A surface rich in aspartate and glutamate, with hydrophobic side chains exposed among them, poses a twofold problem: a binder has to cover the nonpolar patches without leaving nearby carboxylates short of water or hydrogen-bond partners. Here that surface belonged to a photosynthetic reaction centre cytoplasmic domain-containing protein from Methanobrevibacter, and the binder was a nanobody.

Target sequence: MRIKEDLINKEVLDGGAELIGKVVDVVMDKDTFEVTDLVIKKTGIADQIKAGGENVVPSELVKVIGDKILLKSDDDI

Starting nanobody: QVQLQESGGGLVQPGGSLRLSCAASGFKFSYTQMSWVRQAPGEGREWVSSISARGGVIYYDDSVKGRFTIARDNVKNTLYLLMDSLKSDDTAVYYCTTENYLQKGGPFTAVWGQGTQVTVSS

This is the structural model for those sequences.
């Protein structure tokens, strides 16, 4: 799997299958070279928070990487 | 049910310091990004800072960089904002907030606390 070609711009769905945004970056541990988080730029309806437009989600919350990324829900953890 | 409760606000002189706390319950705190937002009288809400679930990624608004420190304790389910070198422009009600995207069956929504007042006056 290649980060730029296979992850960047991939749409992300929450545990309820609602679109929350697209992957714009990854966070990697510099010592282990493991991807620890996905950086997701929000799309769709703006909320009341100006949080820079990004959610940083732990990679362990990823349930499936397919045409879209599906995140785990409360039932999965 | 998701609950957020802020505390630690008060009246301070310019140049003073305060530590805000936000007690969280009813959701998986250690899996969610947390944010501080403030609102001055007659103004809109202004984002202040965010911290990733694990604490490894931290964002600050330019107006608070170098003066404020966000932190979290995932054992105590508590979010913190350490505010140093306070100015009159920092006077506002401070809210902690999160977006709960783990909830099955519905769109994620922002959840807010009731806020804590910070007043910086000479």
């Amino acid at each position: 799997m290649r980060i730029k070609e296979d992850l960047i711009n991939k749409e992300v769905l929450d545990g309820g299958a609602e679109l929350i945004g697209k992957v714009v970056d990854v966070v990697m541990d510099k010592d282990t070279f493991e991807v620890t988080d996905l950086v997701i730029k929000k799309t769709g309806i703006a909320d009341q928070i100006k949080a820079g437009g990004e959610n940083v989600v732990p990679s362990e919350l990823v349930k499936v990487i397919g045409d879209k990324i599906l995140l785990k829900s409360d039932d999965d953890i | 049910q998701v609950q957020l409760q802020e505390s630690g606000g008060g009246l301070v002189q310019p140049g003073g310091s305060l530590r805000l706390s936000c007690a969280a319950s009813g959701f998986k705190f250690s899996y969610t990004q947390m944010s501080w937002v403030r609102q001055a009288p007659g103004e809109g809400r202004e984002w202040v800072s965010s911290i990733s679930a694990r604490g490894g990624v931290i964002y600050y608004d330019d107006s608070v960089k170098g003066r404020f420190t966000i932190a979290r304790d995932n054992v105590k389910n508590t979010l913190y904002l350490l505010m140093d070198s306070l100015k009159s422009d920092d006077t506002a009600v401070y809210y902690c907030t999160t977006e709960n995207y783990l909830q099955k069956g519905g769109p994620f929504t922002a959840v807010w606390g009731q806020g804590t007042q910070v007043t910086v006056s000479s």

All structures and binding effects described here were computed, and none was measured. Each variant was made from the current lead, initially the starting nanobody, and compared with it. Numbering runs sequentially along each chain rather than by an antibody scheme.

## Variant 1: R54Y, N100Y, Y101F

In the binder's CDR2, Arg54 formed a salt bridge with target Glu60. In CDR3, Asn100 had no stable partner and Tyr101 lay against target Val57. The three swaps together ranked higher, and the variant became the current lead.

Tyr54 hydrogen-bonded to target Glu60 while covering Thr36 and Pro58, Tyr100 bonded to target Asp74, and Phe101 nestled among target Val57, Leu61 and Leu71. Shedding a hydroxyl plausibly suited that nonpolar cluster, though no swap could be credited alone.

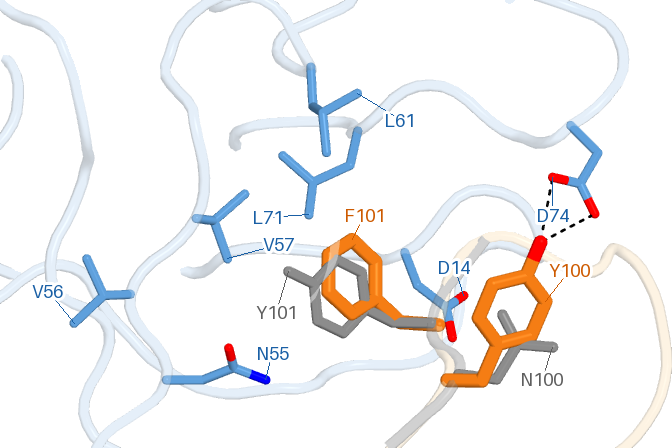
Y101F and N100Y near target Val57, Leu61, Leu71 and Asp74, with old side chains in gray, new ones in orange and target residues in blue. Here and below, any dashes link polar atoms that lie close in one sampled model; only those that persist from model to model count as bonds in the text.

## Variant 2: A53K

The binder's Ala53 rested against target Pro58. Lysine here made a far poorer predicted binder, and the complex could not be modelled reliably. A long, charged chain may not have fitted where a methyl group had sat.

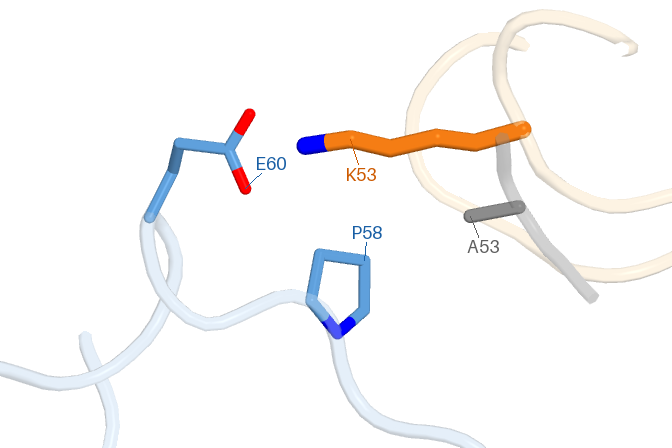
A53K beside target Pro58 and Glu60.

## Variant 3: Y59F

Tyr59 in CDR2 hydrogen-bonded to target Glu54 and leaned on Val56. Removing its hydroxyl was predicted to weaken binding. Phe59 kept the nonpolar contact but lost the hydrogen bond, suggesting that the hydroxyl was useful where it faced a carboxylate.

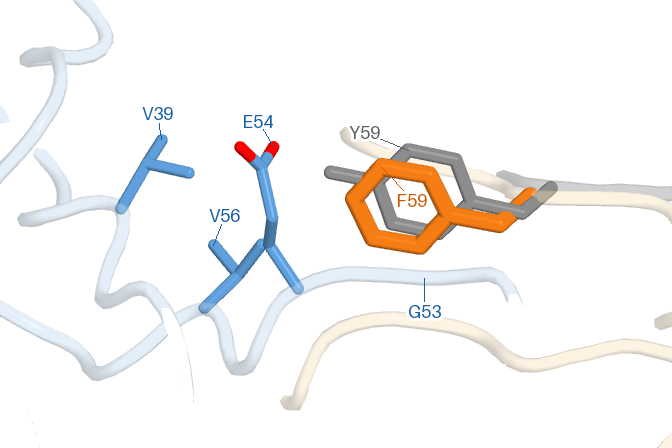
Y59F with target Val39, Glu54 and Val56.

## Variant 4: Y31S, F108I, A110Q

Binder Tyr31 bonded to target Glu60 and covered Leu61 and Ile77. Phe108 touched target Ile20 and Ala46, Ala110 touched target Ile49, and both backbones bonded to target Gln48. The combination ranked far lower and gave no dependable binding geometry. Losing two aromatic rings may have removed too much packing, but the swaps could not be judged separately.

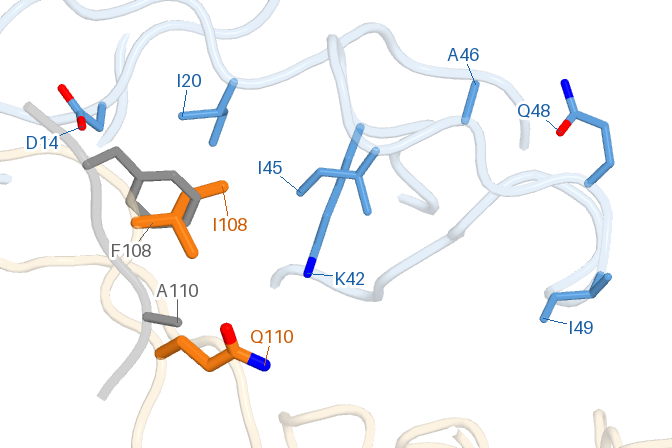
F108I and A110Q near target Ile20, Ala46, Gln48 and Ile49.

## Variant 5: Y54R, L102G, T109S

The binder's Tyr54 contacted target Thr36, Pro58 and Glu60, Leu102 shared a main-chain hydrogen bond with target Asp74, and Thr109 grazed target Gln48. This set was computed to be unfavorable.

Arg54 regained its salt bridge to target Glu60 but gave up the ring's packing, Gly102 lost the main-chain bond, and Ser109 had no lasting contact. Reduced packing and a more flexible CDR3 were both plausible causes.

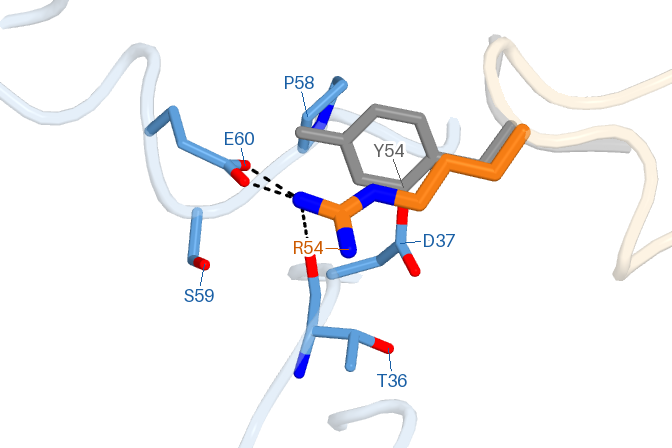
Y54R beside target Thr36, Pro58 and Glu60.

## Variant 6: T98E

Thr98 in CDR3 only brushed target Ile49. With glutamate there, the ranking was essentially unchanged, and the current lead stayed. Glu98 found no regular partner on the target, which probably explained why an extra negative charge was tolerated.

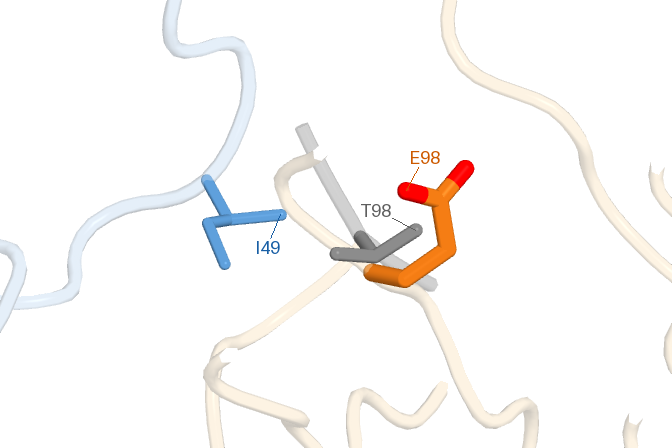
T98E near target Ile49.

## Variant 7: K104I

Binder Lys104 lay against target Ser73 and formed a salt bridge with Asp75. The swap was expected neither to help nor to hurt, and it was not kept. Ile104 still touched target Ser73, while binder Lys28 gained a salt bridge to target Asp74. Either the original ion pair was worth little or the new one offset its loss.

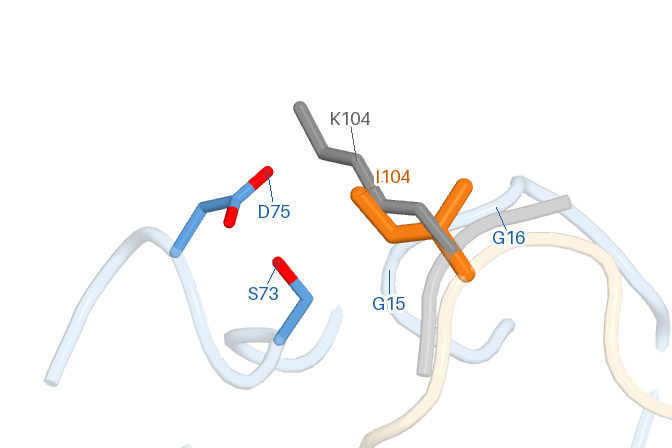
K104I with target Ser73 and Asp75.

## Variant 8: F108T

Phe108 in CDR3 packed against target Ile20 and Ala46, with its backbone bonded to Gln48. Threonine was predicted to strengthen binding, and this variant became the current lead.

Thr108 hydrogen-bonded to target Asp14 through both side chain and backbone. Elsewhere, binder Trp47 picked up target Ile49, and binder Leu102 reached target Leu61. Partnering the carboxylate with a small hydroxyl-bearing residue apparently outweighed the lost aromatic packing.

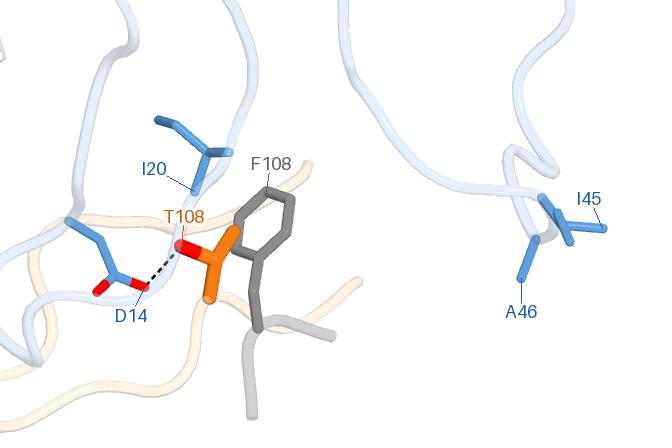
F108T among target Asp14, Ile20 and Ala46.

## Variant 9: A53T, Y59L, Y100H

Binder Ala53 touched target Pro58, Tyr59 engaged target Glu54 and Val56, and Tyr100 bonded to target Asp74. The result was a much poorer predicted binder whose placement was uncertain. Crowding at position 53 or removal of two tyrosine hydroxyls from their acidic partners could have been responsible.

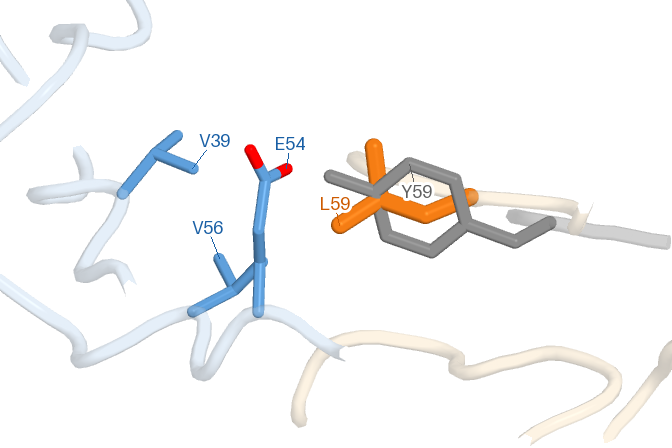
Y59L with target Val39, Glu54 and Val56.

## Variant 10: L102E

Leu102 in CDR3 sat against target Leu61, Ser73 and Ile77, and its main chain bonded to that of Asp74. Glutamate was computed to be strongly unfavorable.

Glu102 left those partners and merely skimmed target Asp14, Gly15 and Gly16. A carboxylate was probably ill suited to a nonpolar patch bordered by the target's Asp74 and Asp75.

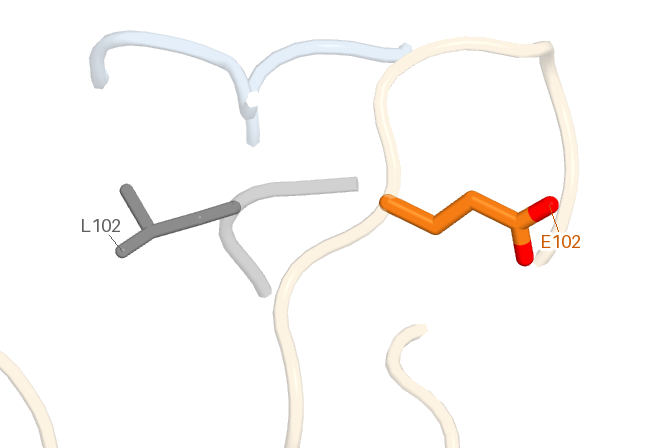
L102E, with the previous binder superimposed on the new pose.

## Variant 11: G56N

Gly56 in CDR2 made no persistent contact with the target. Asparagine ranked higher and was carried forward into the current lead. Asn56 hydrogen-bonded to target Asp37 with no other contact changing, so the gain likely came from giving one more carboxylate a neutral donor.

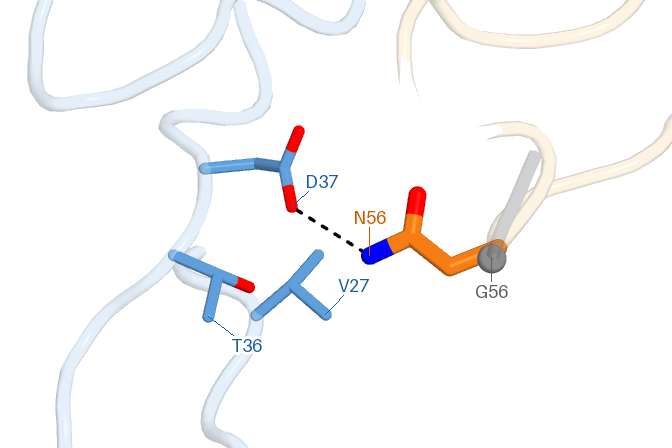
G56N near target Val27, Thr36 and Asp37.

## Variant 12: S35I, Y54W, E99S

Binder Ser35 lightly touched target Ile49 and Ala51, while Tyr54 covered target Thr36, Asp37 and Pro58 and bonded to Glu60. Binder Glu99 paired with target Lys42 and bonded to the backbone of Gln48 and Ile49. Together the swaps were expected to hurt considerably.

Ile35 made no stable contact, Trp54 retained only target Pro58, and Ser99 scarcely reached target Lys42. The lost polar interactions at positions 54 and 99 were likely contributors, in unknown proportions.

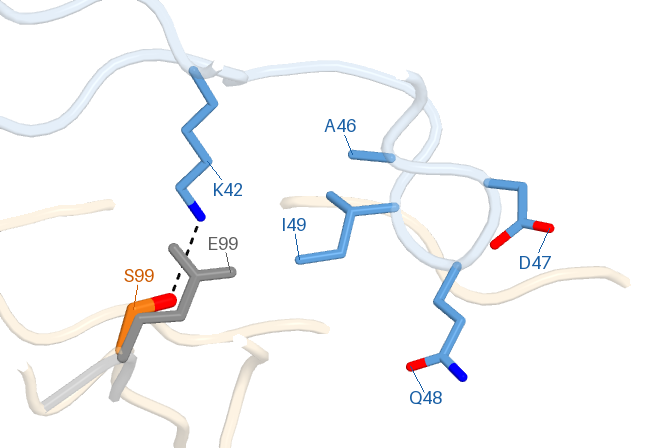
E99S with target Lys42, Asp47, Gln48 and Ile49.

## Variant 13: T109S

Thr109 in CDR3 had only glancing contact with target Gln48. Predicted binding stayed about level, and the swap was not adopted. Ser109 grazed the same residue, suggesting that threonine's methyl group did little at the interface.

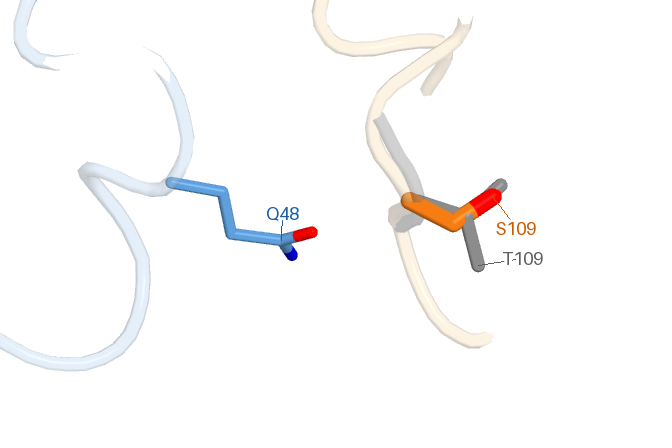
T109S beside target Gln48.

## Variant 14: Q33D

Gln33 in CDR1 hydrogen-bonded to the backbone of target Glu54 and Val56. Aspartate was predicted to weaken binding sharply, and no trustworthy complex emerged. Being shorter and unable to donate side-chain hydrogen bonds, it probably could not engage that strand as the amide had, and it may also have been repelled by target Glu54.

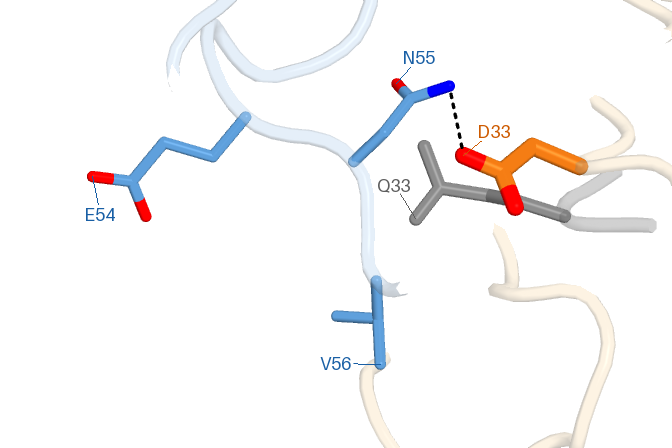
Q33D with target Glu54, Asn55 and Val56.

## Variant 15: Y100S, G106S, A110Q

Binder Tyr100 bonded to target Asp74, Gly106 skirted target Asp14 and Gly16, and Ala110 held target Gln48 through packing and a backbone hydrogen bond. This variant ranked lower.

Ser100 and Gln110 both lost their partners, whereas Ser106 remained as peripheral as the glycine. That pointed toward positions 100 and 110 without isolating either.

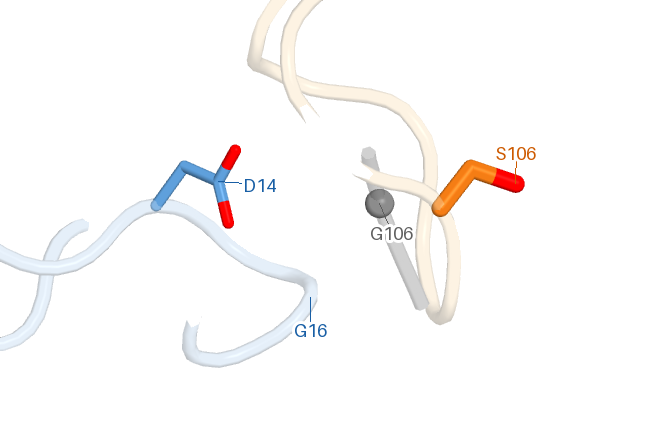
G106S near target Asp14 and Gly16.

## Variant 16: E99D

The binder's Glu99 formed a salt bridge with target Lys42 and bonded to the backbone of Gln48 and Ile49, while lying close to the like charge of target Asp47. Shortening it by one methylene was computed to be unfavorable.

Asp99 kept the salt bridge but lost the backbone bonds and its packing along target Lys42, Asp47 and Ile49. Reach therefore seemed to matter as well as charge. The backbone bonds alone were a doubtful explanation, since they had also disappeared in variants 6, 7 and 8 with no net penalty.

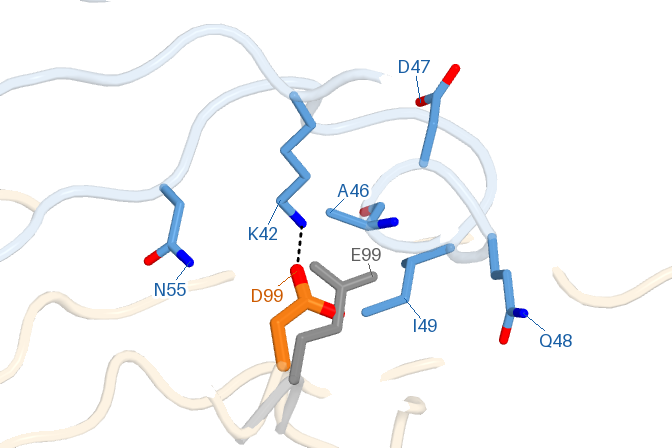
E99D among target Lys42, Asp47, Gln48 and Ile49.

## Variant 17: T108M

Binder Thr108 bonded to target Asp14 through its hydroxyl, and to Asp14 and Gln48 through its backbone. Methionine gave a poorer predicted binder. Met108 lost these bonds and settled against target Ile20, as phenylalanine had, reinforcing the inference that polar pairing was worth more here than hydrophobic contact.

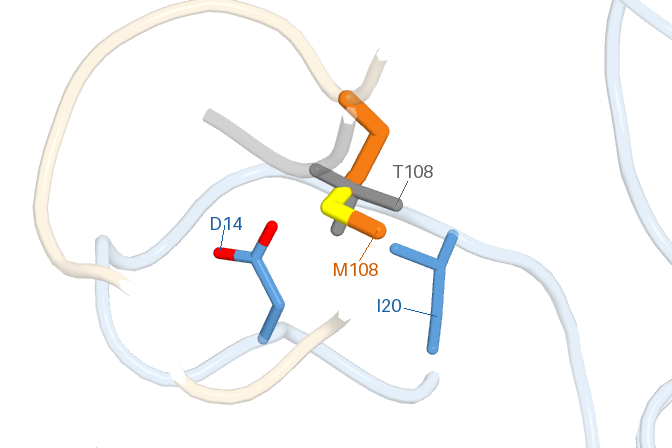
T108M with target Asp14 and Ile20.

## The resulting design

The best design overall was variant 11, which carried R54Y, G56N, N100Y, Y101F and F108T. It ranked far higher than the starting nanobody, and its interface was modelled with confidence.

Final sequence: QVQLQESGGGLVQPGGSLRLSCAASGFKFSYTQMSWVRQAPGEGREWVSSISAYGNVIYYDDSVKGRFTIARDNVKNTLYLLMDSLKSDDTAVYYCTTEYFLQKGGPTTAVWGQGTQVTVSS

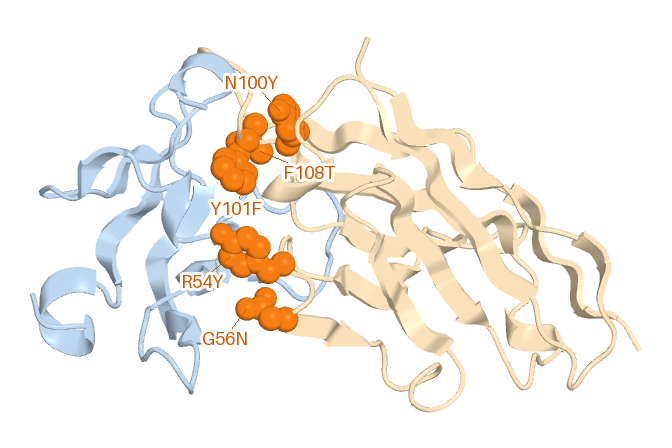
The whole final complex, with the target in pale blue, the binder in pale orange and side chains that differ from the start as orange spheres.

The predictions favored neutral hydrogen-bond donors facing the target's carboxylates. Single swaps supported binder Asn56 opposite target Asp37, Tyr59 opposite Glu54, and Thr108 opposite Asp14. Binder Tyr54 at target Glu60 and Tyr100 at Asp74 fitted the pattern, though they were changed only in combinations. Side chains long enough to reach the target's backbone were also preferred, namely binder Gln33 and Glu99, the latter paired with target Lys42.

Over the target's nonpolar patch of Val57, Leu61, Leu71 and Ile77, the favored design placed binder Tyr31, Phe101 and Leu102, of which only the leucine was tested alone. It also kept the small Ala53 against target Pro58. Binder positions 98, 104 and 109 each tolerated the one replacement tried.

The predictions argued against acids at binder positions 33 and 102, a shorter acid at 99, loss of the hydroxyl at 59, and large hydrophobic residues at 108. Positive charge was no general answer to this acidic surface either, since lysine was dispensable at 104 and strongly disfavored at 53. What the models rewarded was a well-placed neutral donor at a carboxylate, with close nonpolar packing alongside.